Interviewer: How does a nanobody grip a surface where acidic side chains, which prefer to stay in water, lie beside greasy ones, which prefer burial? That is the problem posed by this HMA domain-containing protein from Alphaproteobacteria.

The target sequence is: METSTIRIAIRGLNEPWDASRIPAVLEEIGDALREEADISARLTADSMTIAIDVATDRLPDAATLLRDLGLI

The starting nanobody is: EVKLVESGGGLVQPGGSLRLSCAASGFTSSVSVTGWYRQTPGKQRDLVADINVLGAANYGDSVKGRFTISRDNTKNTVYLQMNSLKPEDTAVYYCARKTYDNKPLVTYWGQGTQVTVSS

Modelled complex:
Amino acid sequence: METSTIRIAIRGLNEPWDASRIPAVLEEIGDALREEADISARLTADSMTIAIDVATDRLPDAATLLRDLGLI
Amino acid sequence: EVKLVESGGGLVQPGGSLRLSCAASGFTSSVSVTGWYRQTPGKQRDLVADINVLGAANYGDSVKGRFTISRDNTKNTVYLQMNSLKPEDTAVYYCARKTYDNKPLVTYWGQGTQVTVSS
Repeated sequence: METSTIRIAIRGLNEPWDASRIPAVLEEIGDALREEADISARLTADSMTIAIDVATDRLPDAATLLRDLGLI
Repeated sequence: EVKLVESGGGLVQPGGSLRLSCAASGFTSSVSVTGWYRQTPGKQRDLVADINVLGAANYGDSVKGRFTISRDNTKNTVYLQMNSLKPEDTAVYYCARKTYDNKPLVTYWGQGTQVTVSS
């Protein structure tokens, strides 16, 4: 299956508490994609970026939901 | 159950400053965009500023450089620091939160707080 990656820069993490929340944020984004758009995604993060992998034919719908959540 | 409560509005002279607060309660999801819209009589609500769960902010063109949005996640509160206020900033300011909270994606609104900038 062909997949595409949406990358989100982590720009607002200037507090230790905010950084510790990234795992929970990834889980919540995944839940929103699954529950609202019926999209399975693989979500990972490093110190700079959240990467969201989705099937390429689902990319437009994933982008719409992420935009509605202010993430892109 | 879910609630947004604005505070900090008031009367201020041109060039002055105000800080608005929006306290959120009852929300279970942190993945949201929260911010401020303003409205004058007879017009639609206009985006002033919003901030996402990662702290990335967007601003309306007329407030860039004068207003700063920020958040304190430990208090579930979003702030709007308004500097160099002008009479055209006079409006009702509404807190709004767009969120997925194990329900359809919905925008929630506060009751509004009046900001008046008058010589």

Designer: The site includes target E28, E35, E36 and D68 and hydrophobic V25, I29 and L69, all in helices, along with neighbouring loops. Numbering runs sequentially along each chain, and residues belong to the nanobody unless I assign them to the target. Every structure and binding effect here, however believable, is computed rather than measured.

Interviewer: What does S30P/D101R/T107F do?

Designer: S30 in CDR1 hydrogen-bonds to target E28 through both backbone and side chain, while D101 and T107 in CDR3 make no lasting contact. Computed binding goes down, and no reliable pose emerges. Proline has neither a backbone NH nor a hydroxyl, which could explain the loss, though it is not tested alone. The starting sequence remains the working design.

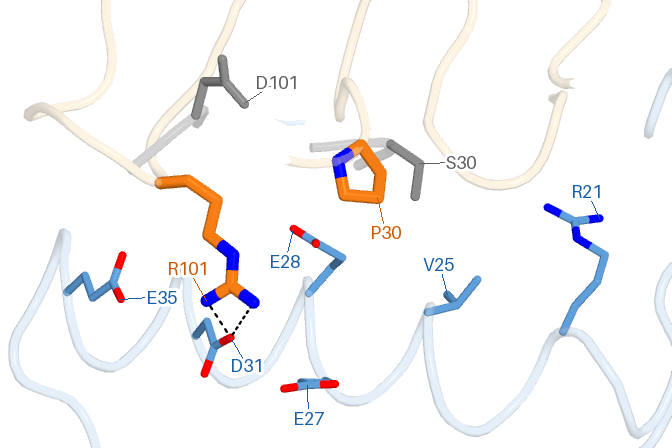
S30P and D101R near target E28, D31 and E35, with old side chains gray, new ones orange and target residues blue. The close-ups each come from a single predicted structure, whose polar contacts are dashed; the text follows the consensus of the predictions, so the two can differ.

Interviewer: And V33L/A57V/N102R?

Designer: V33 in CDR1 rests against target L69; A57 in CDR2 and N102 in CDR3 have no regular partner. This variant is predicted to bind more tightly and becomes the working design. L33 reaches target L69 and G70, L105 also meets that leucine, and R102 forms a salt bridge with target E35. Fuller packing and charge pairing may both contribute.

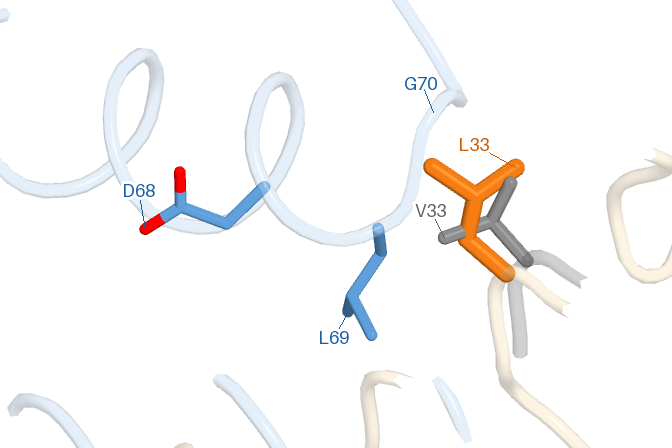
V33L beside target D68, L69 and G70.

Interviewer: What about L54V/Y100F/L105Y?

Designer: L54 in CDR2 lies against target I50 and L71. In CDR3, Y100 bonds to the target's E28 backbone and touches its D31, A32 and E36, while L105 contacts target E36, D68 and L69. Computed binding goes down sharply. V54 and Y105 only graze the surface, and F100 keeps some packing but has no hydroxyl to bond with. Any of these losses could matter.

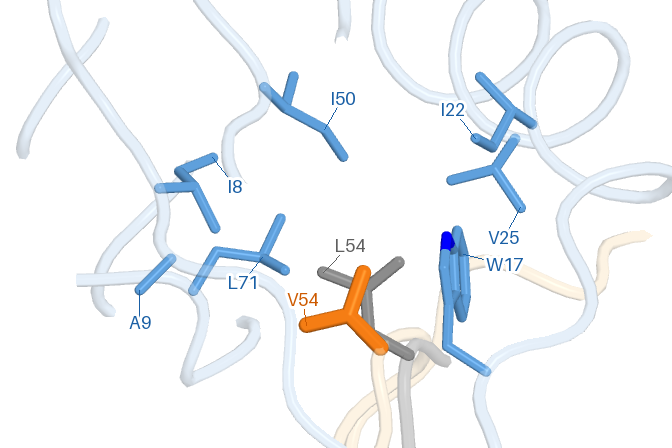
L54V among target W17, I50 and L71.

Interviewer: How does S29P/S30N/N52D fare?

Designer: Both CDR1 serines hydrogen-bond to target E28, and N52 in CDR2 bonds to the backbone of target G70. The variant is predicted to bind far more weakly, with no dependable pose. Plausibly, proline and aspartate remove hydrogen-bond donors, and the added negative charge suits an acidic target poorly.

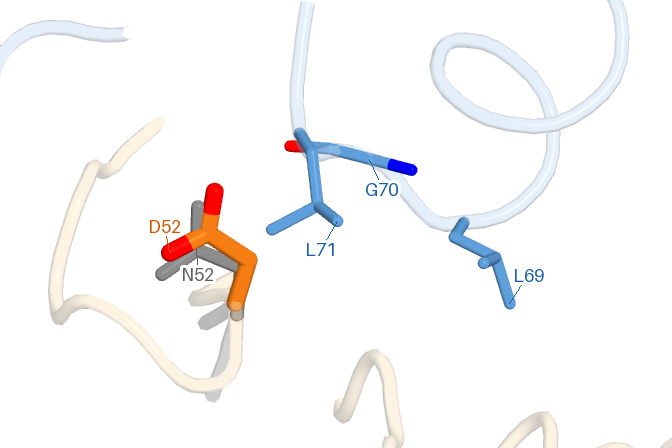
N52D near target L69, G70 and L71.

Interviewer: What happens with S30N/L33V/R102N?

Designer: S30 bonds to target E28, L33 covers target L69 and G70, and R102 pairs with target E35. Computed binding goes down. N30 keeps only the backbone bond, V33 retains the same neighbours, and N102 loses hold of the target. The missing polar contacts are a likely cause.

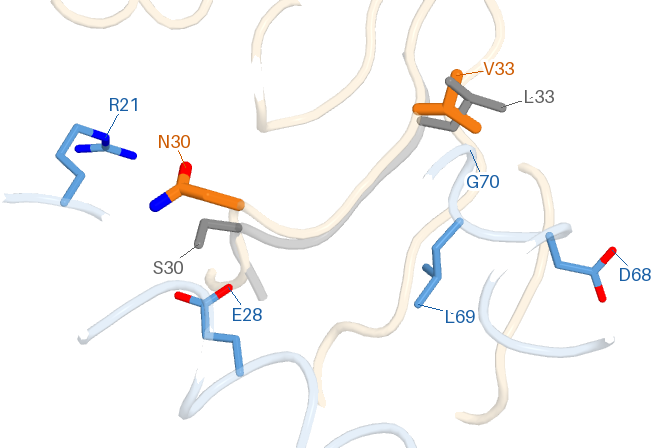
L33V and S30N with target E28, L69 and G70.

Interviewer: And S29K/V31Y/L33I, all in CDR1?

Designer: S29 and the V31 backbone bond to target E28. V31 also nestles against target E28, I29 and L69, and L33 against target L69 and G70. Computed binding goes up, making this the working design. The pose shifts: K29 forms salt bridges with target E35 and E36, while Y31 hydrogen-bonds to both and lies across target E28, D31 and A32. I33 keeps the leucine's partners, the L54 backbone gains a bond to target R21, and S30 loses its backbone bond to target E28. Engaging the acidic helix more broadly probably outweighs what is given up.

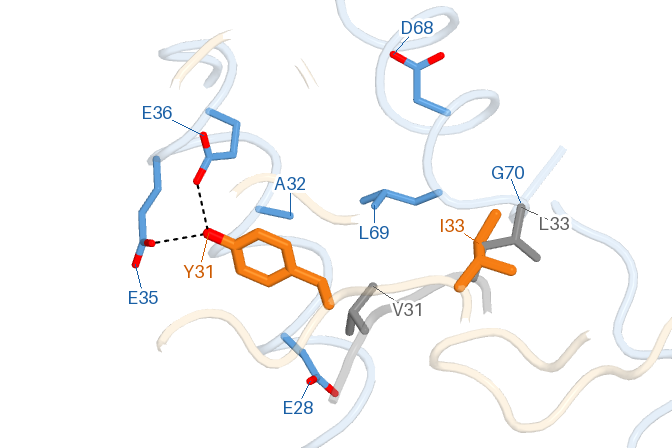
V31Y and L33I with target E28, E35, E36 and L69.

Interviewer: What does K29S/Y31V/V57A give?

Designer: K29 and Y31 engage target E35 and E36, and V57 now shares a backbone hydrogen bond with target G12. With the original residues restored, the nanobody is predicted to bind more weakly. S29 and V31 return to target E28, and A57 has no stable contact. The older arrangement seems a poor exchange for the newer contacts.

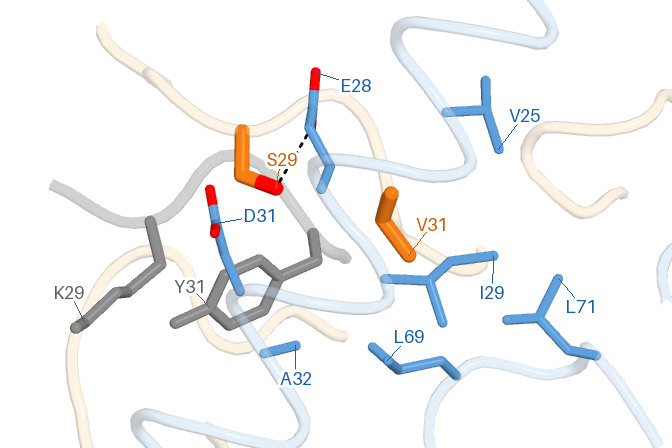
Y31V and K29S near target E28, I29 and L69.

Interviewer: How about K29H/Y100K/K103H?

Designer: K29 pairs with target E35 and E36. Y100 presses on target E36, L65 and L69 and bonds to target D68, while K103 in CDR3 bonds to the backbone of target E36. Computed binding goes down steeply. Both histidines make only glancing contact, and K100 pairs with target E35 but leaves the leucines. That salt bridge apparently cannot repay the lost aromatic packing and two lysines replaced by mostly neutral histidine.

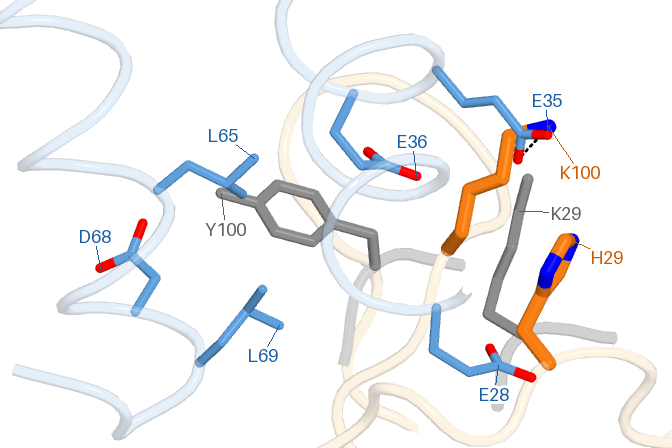
Y100K and K29H with target E35, E36, L65 and L69.

Interviewer: What does V57Q do alone?

Designer: V57 bonds backbone to backbone with target G12. The mutant is predicted to bind much more weakly. Q57 bonds to target N14 instead, V53 loses target E28, and L54 loses target W17 and R21. Valine favors an extended backbone, so it may help align CDR2 with this target loop.

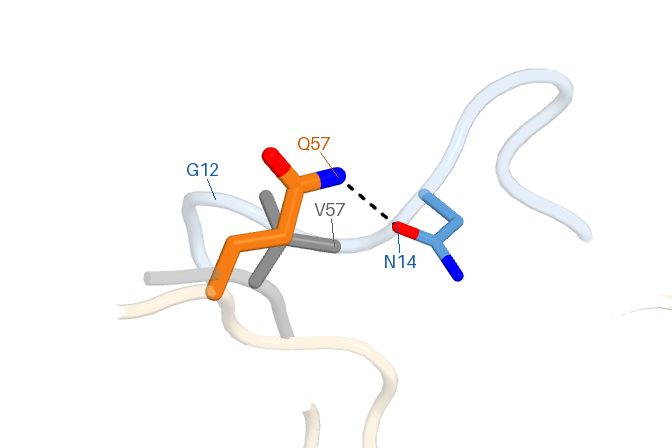
V57Q beside target G12 and N14.

Interviewer: And K29R/K98V/K103R?

Designer: K29 pairs with target E35 and E36, K103 also contacts the latter, and K98 in CDR3 just brushes target D68. Computed binding goes down a long way, leaving no trustworthy pose to explain it. Arginine keeps the charge but changes its shape, while K98V removes a charge; this trial cannot separate those effects.

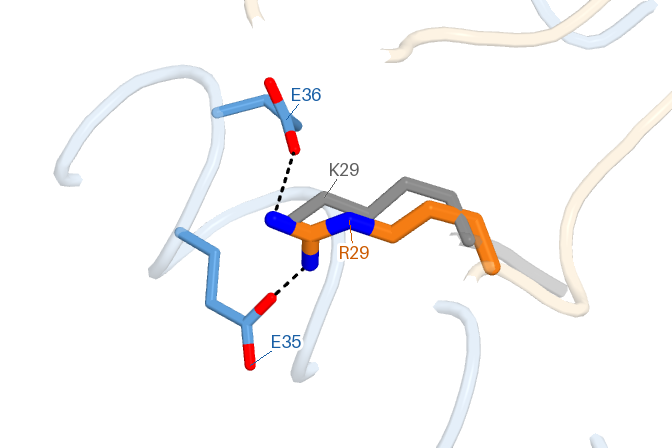
K29R near target E35 and E36.

Interviewer: What comes of I33V/A56R/Y100R?

Designer: I33 touches target L69 and G70, A56 in CDR2 skims target R11, G12 and L13, and Y100 spans target E36, L65, D68 and L69. This combination is predicted to bind far more weakly, and its placement is uncertain. Losing the ring may hurt, as might putting arginine near target R11.

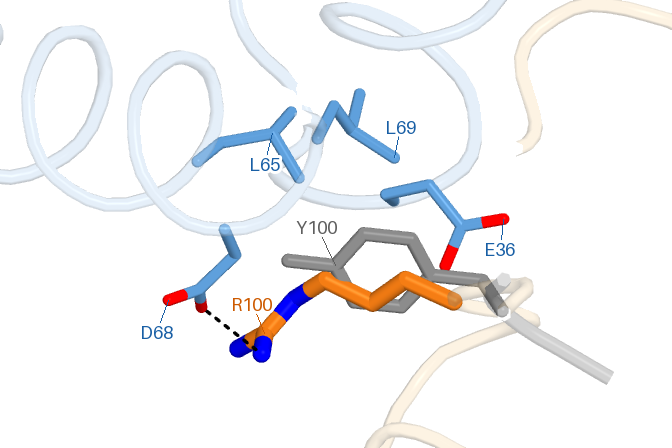
Y100R with target E36, L65, D68 and L69.

Interviewer: What about the single mutation L54I?

Designer: L54 sits against target W17, I50 and L71, with its backbone bonded to target R21. Computed binding goes up, and I54 joins the working design. It keeps that bond and fits against target V25 and L71. Elsewhere, K103 gains a salt bridge with target E36 and I33 leaves target G70. These side chains are the same size, so branching nearer the backbone probably fits better here.

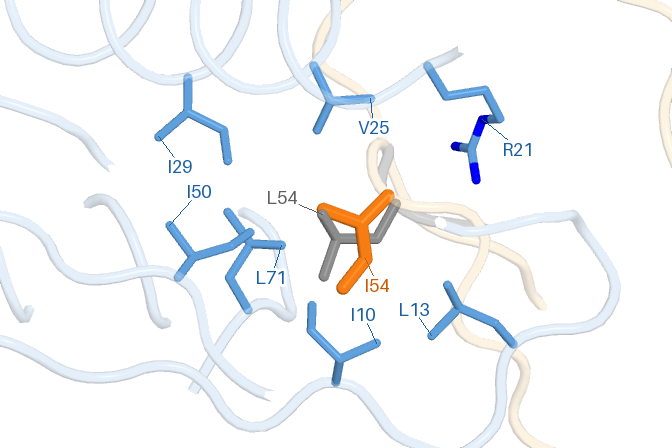
L54I among target R21, V25, I50 and L71.

Interviewer: And Y31V by itself?

Designer: Y31 lies on target D31, A32 and E36 and hydrogen-bonds to target E35 and E36. Without it, computed binding goes down sharply. V31 settles on target E28, I29 and L69, while K29 loses target E36 and I54 loses its bond to target R21. This isolates the tyrosine's value and suggests that it supports the whole pose.

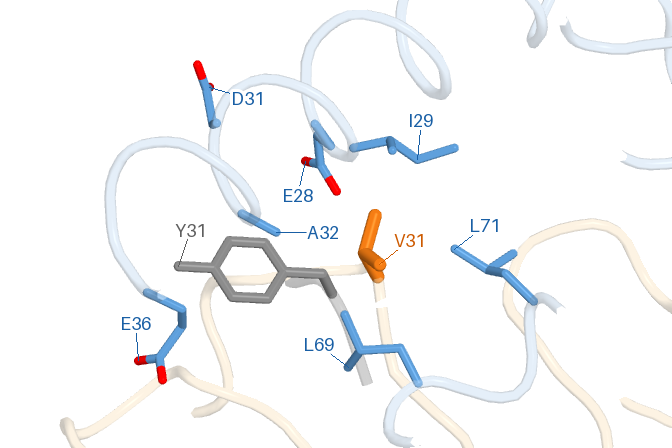
Y31V with target E28, I29, A32 and E36.

Interviewer: How does K29L/Y31N/N52L turn out?

Designer: K29 and Y31 hold target E35 and E36, and N52 bonds to the backbone of target G70. The result is predicted to bind much more weakly, with no convincing pose. Removing a charge, a ring and a side-chain hydrogen bond together probably strips away too much.

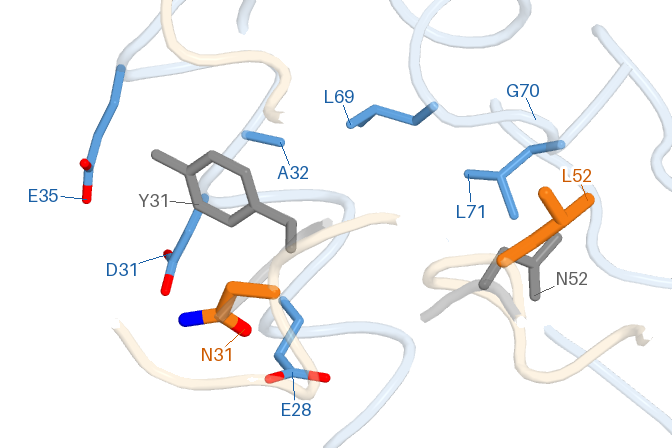
Y31N and N52L laid onto the earlier design's pose, near target D31, E35 and G70.

Interviewer: What about Y31V/I33V/V57A?

Designer: Y31 lies along the acidic helix, I33 meets target L69, and V57 contacts target G12 and N14. Computed binding goes down heavily. V31 moves to target E28, I29 and L69, V33 touches target L69 and G70, and A57 scarcely reaches target N14. The pattern resembles Y31V alone, which could account for much of the loss.

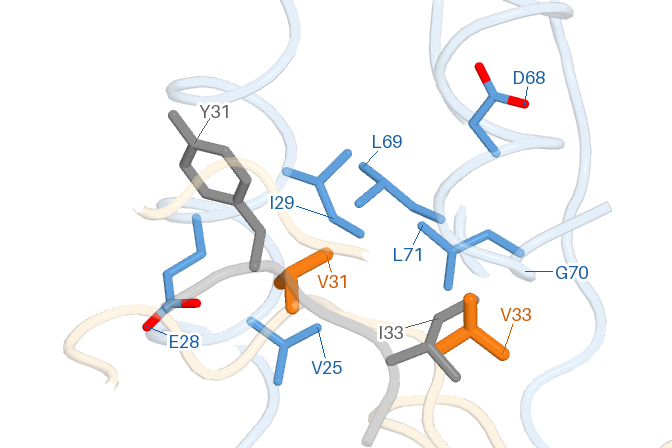
Y31V and I33V near target E28, I29, L69 and G70.

Interviewer: And I33W/V57N/K103H?

Designer: I33 rests on target L69, V57 holds target G12 and N14, and K103 pairs with target E36. The variant is predicted to bind far more weakly. W33 and N57 make only faint contact, H103 bonds to the backbone of target E35, and CDR1's contacts rearrange. Tryptophan may be too bulky, and asparagine may unsettle CDR2 as glutamine seemed to.

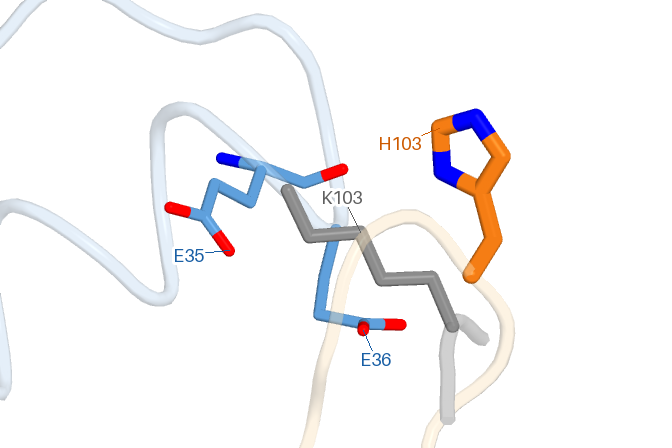
K103H near target E35 and E36, with the old binder laid onto the new pose.

Interviewer: What does Y31V/I33V/I54L do?

Designer: Y31 bonds to target E35 and E36, I33 touches target L69, and I54 contacts target R21, V25 and L71. Computed binding goes down. Both valines meet target L69, L54 returns to target W17, I50 and L71, and K29 loses both salt bridges. Losing tyrosine is again a likely cause, though the contacts don't explain why the drop is smaller than with Y31V alone.

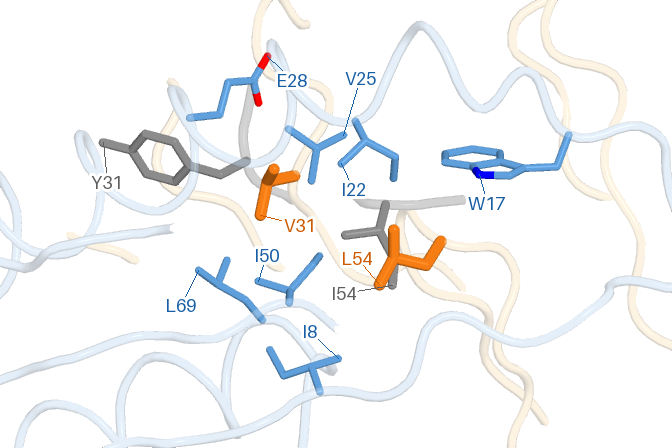
I54L and Y31V with target W17, V25, E28 and I50.

Interviewer: How about S30P/D101R/P104E?

Designer: S30 hydrogen-bonds to target E28, while D101 and P104 in CDR3 have no persistent contact. Computed binding goes up, and all three mutations enter the working design. P30 leans on target E28, but R101 and E104 find no steady partner. K29 and Y31 lose their bonds to target E35, and K103 its bridge to target E36, so the contacts don't explain the gain. Proline may be tolerated now, unlike in the first trial, because position 30 has already given up its backbone hydrogen bond.

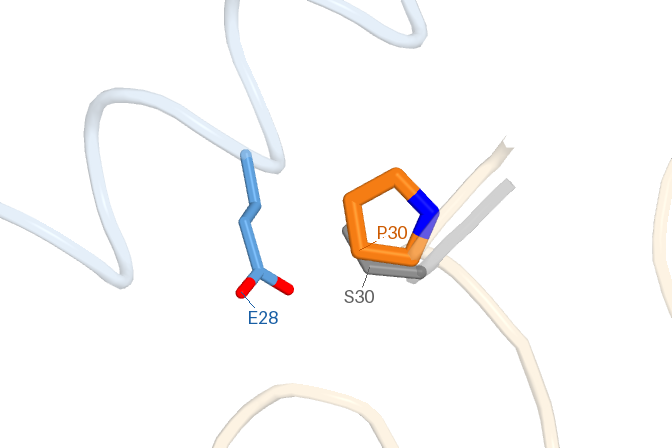
S30P beside target E28.

Interviewer: And Y31W/V53N/Y100Q?

Designer: Y31 covers target D31, A32 and E36, V53 in CDR2 touches target E28 and L71, and Y100 spans target E36, L65, D68 and L69. This variant is predicted to bind much more weakly and has no reliable pose. Enlarging one ring while placing polar amides at two packing positions probably spoils the fit.

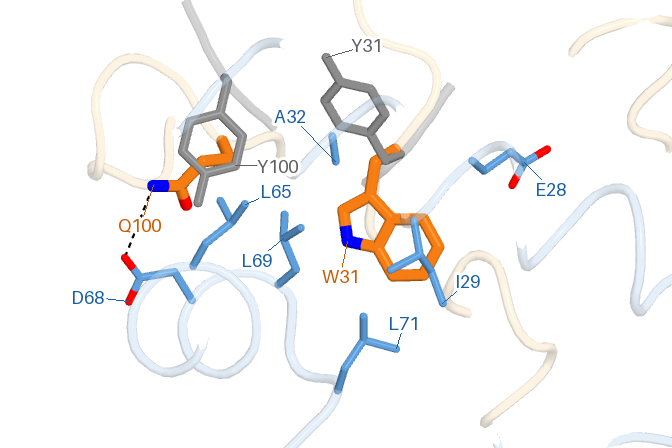
Y31W and Y100Q with target A32, L65, D68 and L69.

Interviewer: Which design is best overall?

Designer: The working design carrying S29K/S30P/V31Y/V33I/L54I/A57V/D101R/N102R/P104E. It is predicted to bind far more tightly than the start, with a confidently modelled interface.

Its sequence is: EVKLVESGGGLVQPGGSLRLSCAASGFTKPYSITGWYRQTPGKQRDLVADINVIGAVNYGDSVKGRFTISRDNTKNTVYLQMNSLKPEDTAVYYCARKTYRRKELVTYWGQGTQVTVSS

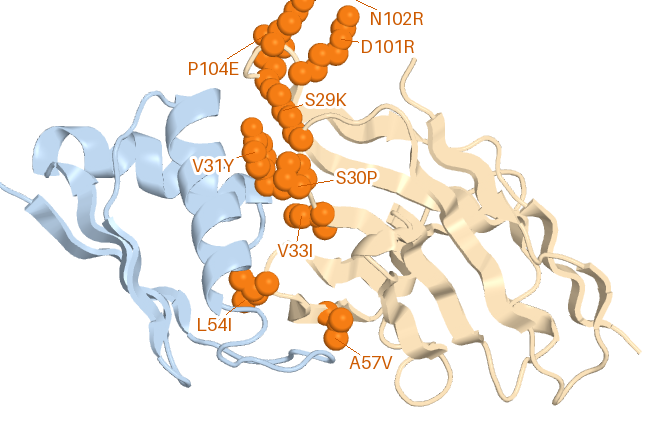
The whole final complex, with the target pale blue, the binder pale orange and side chains that differ from the start as orange spheres.

Interviewer: So what does this target want from a binder?

Designer: The predictions favor tyrosines that pack and hydrogen-bond at once: Y31 on the helix bearing target E36, and Y100 by target L65, D68 and L69. The case for Y31 is firmer, because it is changed alone. Nearby, K29 and K103 supply positive charge for target E36 and D38.

They also favor medium-sized, branched hydrophobic residues: I33 on target L69, V53 on target L71, and I54 among target L13, W17, V25 and L71. N52 offers an amide to the backbone of target G70, while the backbones of G55 and V57 pair with target N14 and G12.

The clearest things to avoid are valine at 31 and glutamine at 57. Combined mutations also caution against replacing Y100 or N52, putting a large ring at 33, or exchanging the interface lysines. Even on this acidic surface, the predictions favor positive charge only alongside well-fitted packing and backbone hydrogen bonds.